Mutating a nanobody against a bacterial NUDIX hydrolase

Target sequence: MQPYQESLFPVSIKGIVQISDKILLLKNEREEWELPGGKLEKGETPEECLIREMYEETQIASSVQGIIDAWLYRIGAKEILIVTYLMKVEPASSQTIKVSHEHKEIGMFSLNEIAELNMPMGYKTSIGRAVGRVINPV

Starting nanobody: QVQLVESGGGLVQSGDSLRLSCTASGRISDLYSVGWYRQAPGKRRELVADIESDGSTDYADSVKGRFTISRDNTKDTVYLQMNSLKPEDTAVYYCNAIEIWAMREYWGKGTQVTVSS

Modelled complex:
Amino acid sequence: MQPYQESLFPVSIKGIVQISDKILLLKNEREEWELPGGKLEKGETPEECLIREMYEETQIASSVQGIIDAWLYRIGAKEILIVTYLMKVEPASSQTIKVSHEHKEIGMFSLNEIAELNMPMGYKTSIGRAVGRVINPV
Amino acid sequence: QVQLVESGGGLVQSGDSLRLSCTASGRISDLYSVGWYRQAPGKRRELVADIESDGSTDYADSVKGRFTISRDNTKDTVYLQMNSLKPEDTAVYYCNAIEIWAMREYWGKGTQVTVSS
């Protein structure tokens, strides 16, 4: 036990990409949908992390447009800080998207479809904030 | 997907020692944390001990100095060494693991520890 308690959090950087009014999502090996992104590594900024992760996961070249939110995702007794950014991709890069070995599938979903997807509510909330709408499952 | 299998539970006398094992179906080095919870009849499930991937440990006050958590990455197994057992340590002990980057929590089915006076 340390002499004092520090509040230390793992940090995951997530990106929202909208192409033709649909949101880019990745399906993991557990059949859950998630936003692209991942672990913030030492020596990189959040924006660098997200651009790197997007390329690694989808081979899309992208840029960051702005921050959307930050929130704590609780997993049992542990918490991870999720920082969500709005991203922009070049239209030509959307034609050839290749999924990394870490994910089974890429999907493009409308807001209505997203409400029913198997993915954490926190991601759905962040997407709603990015597009200026509330996304709640019916 | 990670499966956790506990073993080593049983009936012992007050003052005895017991070692619990939790073996993961995947590599424990890929898990953010692995730990032990316990639940006595009529009580809430409570943290007993936890070990993170960097080796950091955390213990409930009631077990500090008596219990030691450790791991063996070559066997994908986490151990709980329980010394100086008391009747109040009687509970079902559950292994718990967190895959933080995948945002998943896993539980074993539990193993019974009974400490008689």

The site spans target strands carrying Y73, I75, K78 and I80, with P10, R30 and helical Y123 nearby. The nanobody's CDR3 supplies most contacts, while CDR1 and CDR2 gather around target K78. Numbering runs sequentially along each chain, not by an antibody scheme. All structures and binding outcomes here are computed, not measured.

Each candidate is built from the best design so far and compared with it. Mutations are always in the nanobody.

1. CDR3 residue I98 rests against target I75 and K78. Would I98T be expected to raise or lower binding? Lower it, most likely, so I98 stays. Threonine keeps both neighbours, and nanobody Y37 and E105 gain hydrogen bonds to the target backbone, but a smaller, more polar side chain probably covers this greasy spot less well.

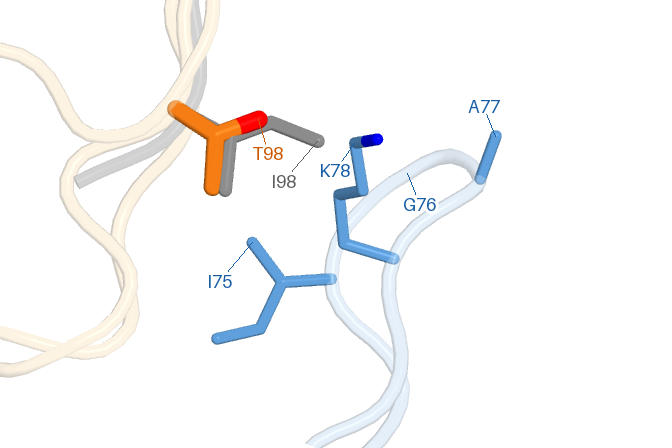
I98T beside target I75, G76, A77 and K78, with the old side chain gray, the new one orange and target residues blue. Each close-up shows one of several predicted models, with close polar atoms joined by dashes; the text goes by what most predictions agree on, which may be fewer bonds.

2. M103, in CDR3, touches target Y73, I75, I82 and Y123. Which direction does predicted affinity move with M103L? Upward, and the mutation is kept. Leucine trades target I82 for P120 and retains the rest. Being less flexible than methionine, it may settle into this hydrophobic patch at lower cost.

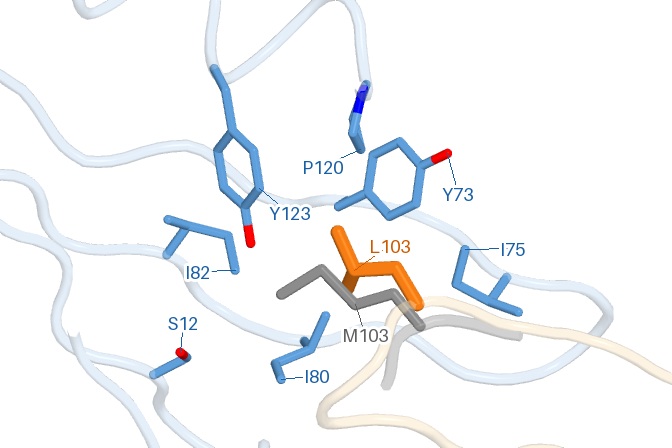
M103L among target Y73, I75, I82, P120 and Y123.

3. In CDR3, E99 grazes target R30, while R104 lies against R30 and forms a salt bridge with target E32. What does E99K/R104Y do to the modelled strength of the complex? It strengthens it, and both mutations carry forward. K99 makes no lasting contact, and Y104 lies against R30, giving up the salt bridge. Removing the repulsion between two arginines may help, though neither mutation is tested alone.

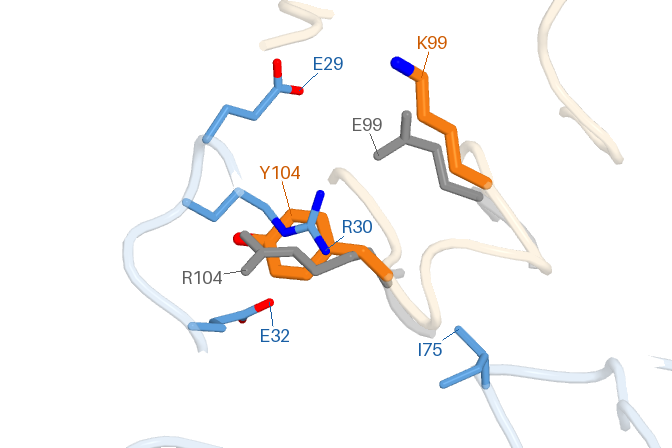
E99K/R104Y near target E29, R30 and E32.

4. I98 contacts target I75 and K78, and Y104 contacts target R30. Should I98V/Y104W raise or lower predicted binding? Lower it, so neither is adopted. Both new residues keep those partners, but nanobody W101 loses a hydrogen bond to the backbone of target V11. The shorter valine may fill its space less well, although this pair alone cannot assign the blame.

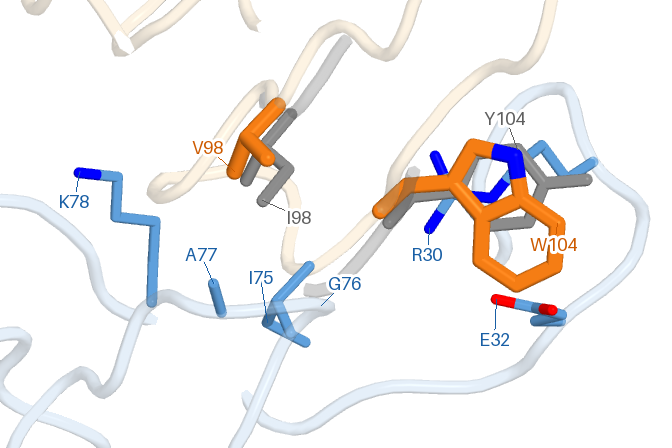
I98V/Y104W with target R30, I75 and K78.

5. L103 now sits against target Y73, I75, I80 and Y123. Which way does computed affinity move with L103Y? Upward, and Y103 joins the best design so far. Tyrosine leaves I75 and Y123, keeps Y73 and I80, and reaches target S12 and K14, hydrogen bonding to S12. A ring tipped with a hydroxyl seems to suit this border between hydrophobic and polar surface.

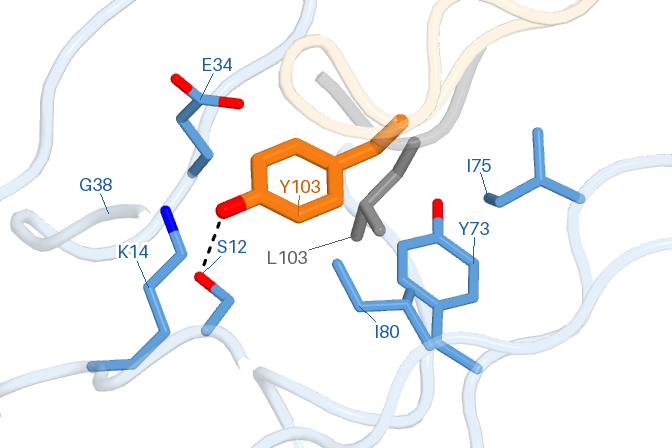
L103Y with target S12, K14, Y73, I75 and I80.

6. E52, in CDR2, leans on target K78 and forms a salt bridge with it. What does E52D do to the predicted strength of the complex? Nothing notable, and E52 stays. The shorter aspartate loses the close packing but keeps the salt bridge, suggesting that charge matters more here than length.

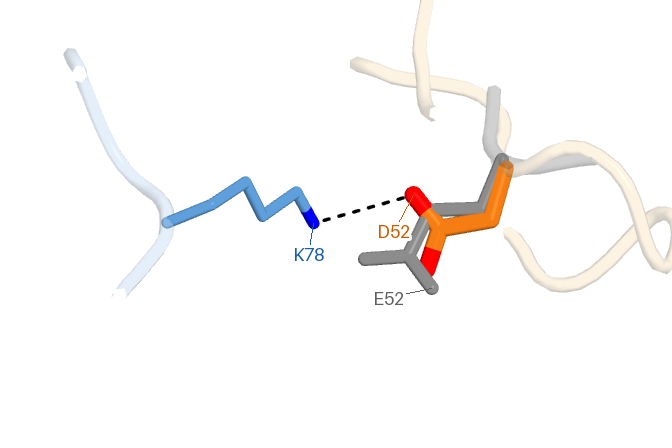
E52D beside target K78.

7. CDR3 residue I100 covers target I75 and I80. Would I100L be expected to raise or lower binding? Lower it, most likely, so I100 remains. Leucine keeps both contacts and adds target P10, while nanobody Y32 loses P10. The different branching may disturb that neighbour's fit.

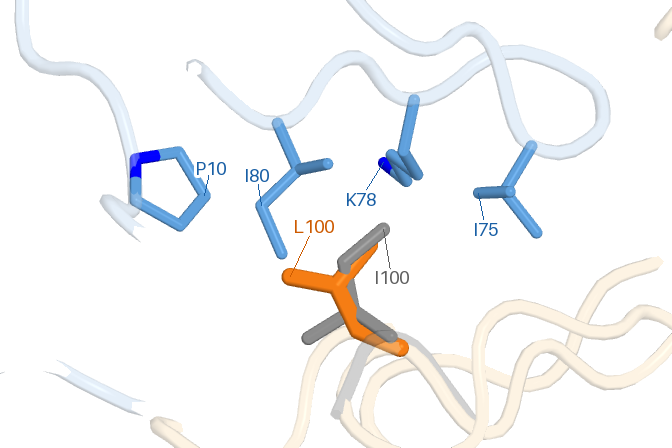
I100L among target P10, I75, K78 and I80.

8. S33, in CDR1, only brushes target K78, and W101, in CDR3, lies against target P10, V11, K39 and I80. Where does predicted affinity go with S33D/W101Y? Sharply downward, and both are dropped. D33 gains a salt bridge to K78, but nanobody Y32 and E52 stop resting against that lysine, and Y101 misses V11. Either the smaller ring or crowding around K78 could be responsible.

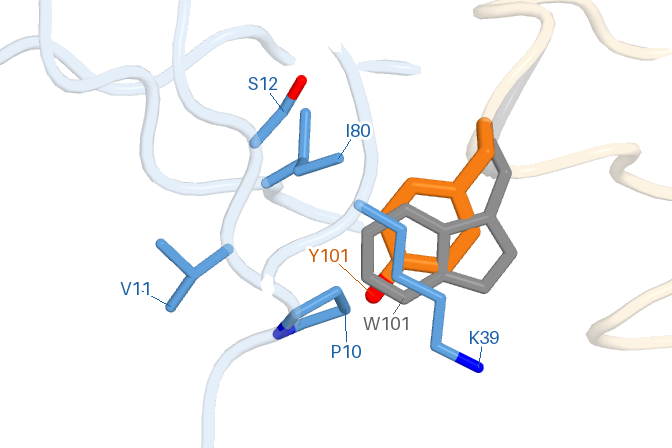
W101Y with target P10, V11, S12, K39 and I80.

9. Y104 rests on target R30. What does Y104W, by itself, do to the modelled complex? Its strength barely changes, and Y104 stays. Tryptophan makes the same contact, so either ring appears to serve. This points to I98V as the likelier cause of the loss in candidate 4, although position 103 has changed since then.

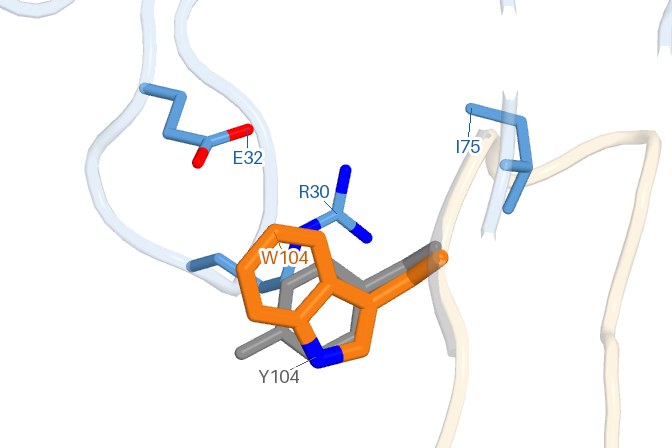
Y104W near target R30, E32 and I75.

10. I98 lies against target I75 and K78. Is I98W expected to raise or lower binding? Lower it greatly, and it is discarded. The model finds no reliable way to place this candidate on the target, so new contacts cannot be described. Tryptophan is plausibly too bulky for the space.

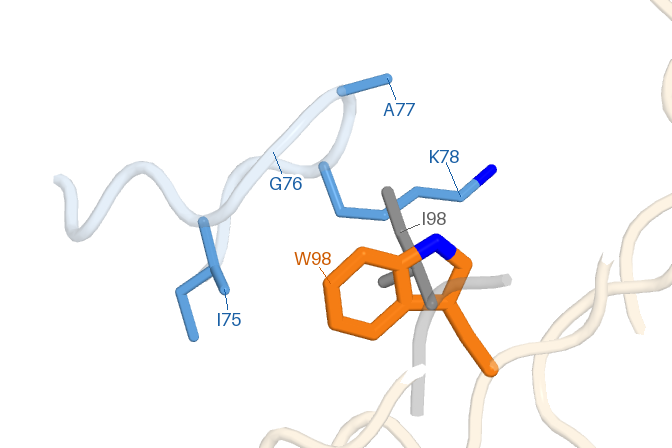
I98W beside target I75, G76, A77 and K78.

11. V34, in CDR1, has no regular target contact, while Y103 hydrogen bonds to target S12 and touches S12, K14, Y73 and I80. Which direction does computed affinity take with V34M/Y103L? Downward, so neither is kept. M34 stays clear of the target. L103 returns to the hydrophobic patch and gives up S12 and K14, and a new salt bridge from nanobody K99 to target E29 does not rescue the design. The result agrees with candidate 5, though V34M may contribute.

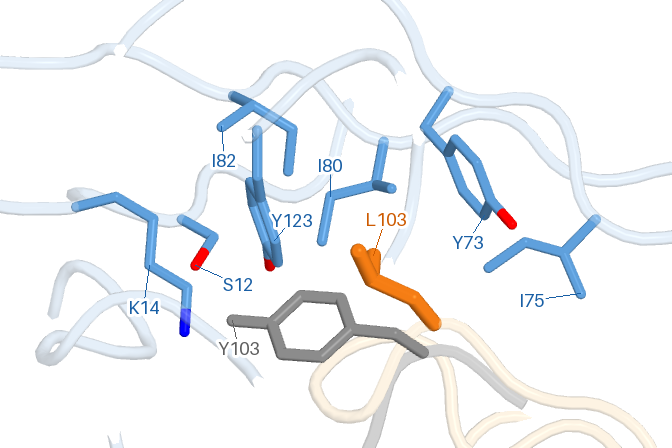
Y103L with target S12, K14, Y73, I75, I80, I82 and Y123.

12. Y32, in CDR1, contacts target P10 and K78, and I98 contacts target I75 and K78. What does Y32Q/I98E do to the predicted strength of the complex? It weakens it severely, and both are set aside. No dependable binding arrangement emerges. Both mutations put polar groups where nonpolar surfaces met, and burying a charge against I75 could be costly, but their effects cannot be separated.

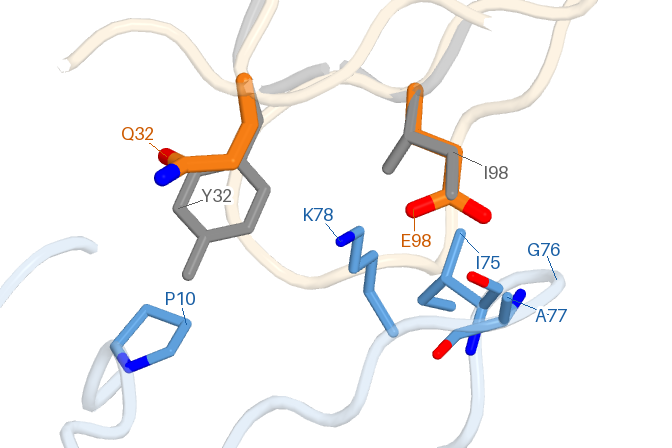
Y32Q/I98E laid onto the earlier design's pose, with target P10, I75 and K78.

13. Y103 spans target S12, K14, Y73 and I80, while Y106, also in CDR3, skims target E29 and R30. Should Y103T/Y106R raise or lower predicted binding? Lower it by a wide margin, so both tyrosines stay. T103 touches only Y73 and I75, and R106 holds no contact. Threonine is probably too short to reach S12 and K14, though the added positive charge near R30 may also hurt.

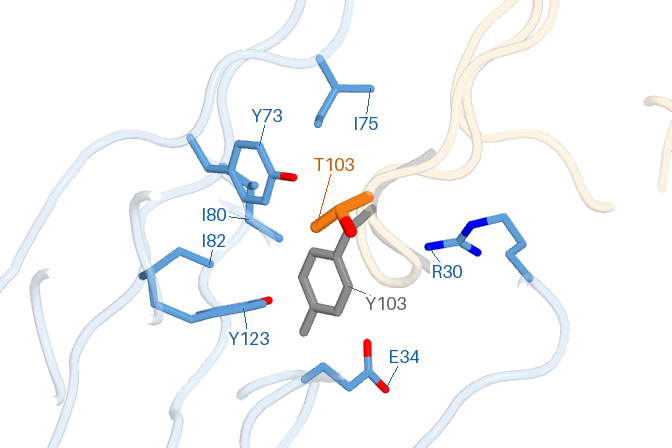
Y103T with target Y73, I75 and I80.

14. W101 lies across target P10, V11, K39 and I80. Which way does modelled affinity move with W101S? Steeply downward, and W101 is retained. The nanobody can no longer be placed with confidence. Serine offers almost none of tryptophan's broad surface, so this single mutation suggests that W101 anchors the interface.

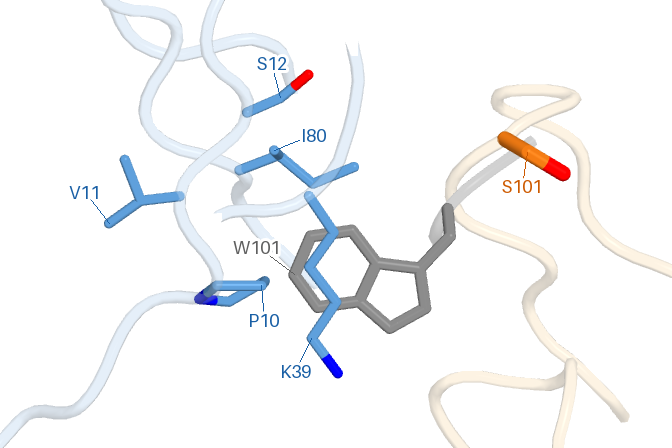
W101S amid target P10, V11, S12, K39 and I80.

15. S33 makes glancing contact with target K78, and D50, in CDR2, forms a salt bridge with it. What does S33I/D50I do to the computed strength of the complex? It weakens it greatly, and neither carries forward. I33 presses against K78, while I50 loses the salt bridge and just grazes target A77. Nanobody Y32 and I100 also lose target P10 and I75, respectively. The missing charge partner is a likely cause, but bulk at 33 could share the blame.

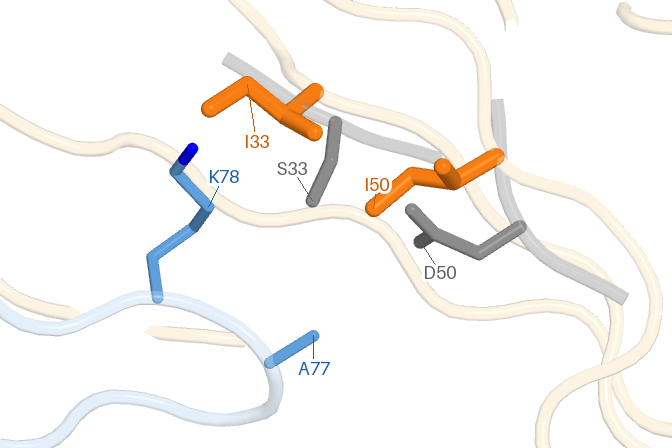
S33I/D50I near target A77 and K78.

16. S33 sits at the fringe of target K78, and Y103 bonds to target S12 while touching K14, Y73 and I80. Would S33D/Y103M be expected to raise or lower binding? Lower it substantially, so both are rejected. The model yields no trustworthy arrangement to inspect. Methionine cannot reproduce tyrosine's hydroxyl bond, but the starting design tolerates M103, so S33D, also present in candidate 8, is suspect too.

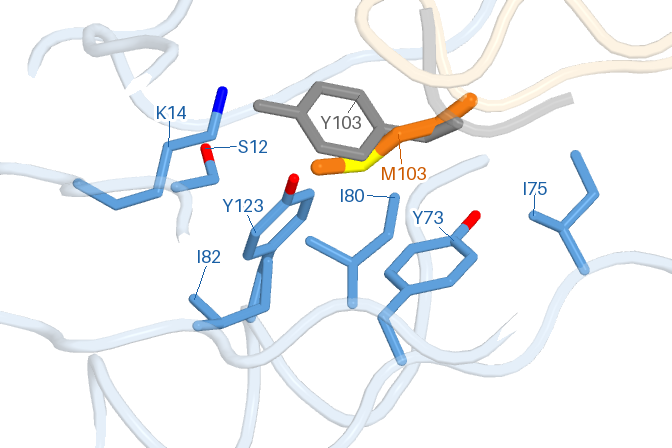
Y103M with target S12, K14, Y73, I75, I80, I82 and Y123.

The best design overall is candidate 5, which carries E99K/M103Y/R104Y relative to the start. Its predicted binding is far better than the starting design's, and its interface is modelled with confidence.

Final nanobody: QVQLVESGGGLVQSGDSLRLSCTASGRISDLYSVGWYRQAPGKRRELVADIESDGSTDYADSVKGRFTISRDNTKDTVYLQMNSLKPEDTAVYYCNAIKIWAYYEYWGKGTQVTVSS

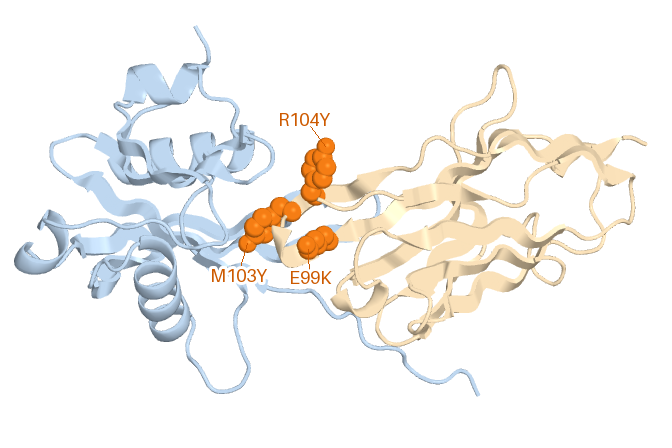
The whole final complex, with the target pale blue, the nanobody pale orange and the side chains that differ from the start as orange spheres.

For this target, the predictions favor a closely fitted, largely hydrophobic CDR3. They prefer isoleucine at 98 and 100, over target I75, and tryptophan at 101, against target P10, V11, K39 and I80. At 103 they favor tyrosine, which covers target Y73 and I80 and hydrogen bonds to S12. The backbone of A102 bonds to target R30, and either tyrosine or tryptophan at 104 can lie against that arginine. Around target K78, the favored design keeps Y32, D50 and an acid at 52, where either length serves.

The predictions argue against changing the size or polarity of I98, swapping I100 for leucine, shrinking W101 or giving up the ring at 103. Replacing S33, Y32 or D50 also looks risky, though those mutations appear only in combinations. An extra salt bridge or hydrogen bond does not guarantee better predicted binding when the surrounding fit suffers.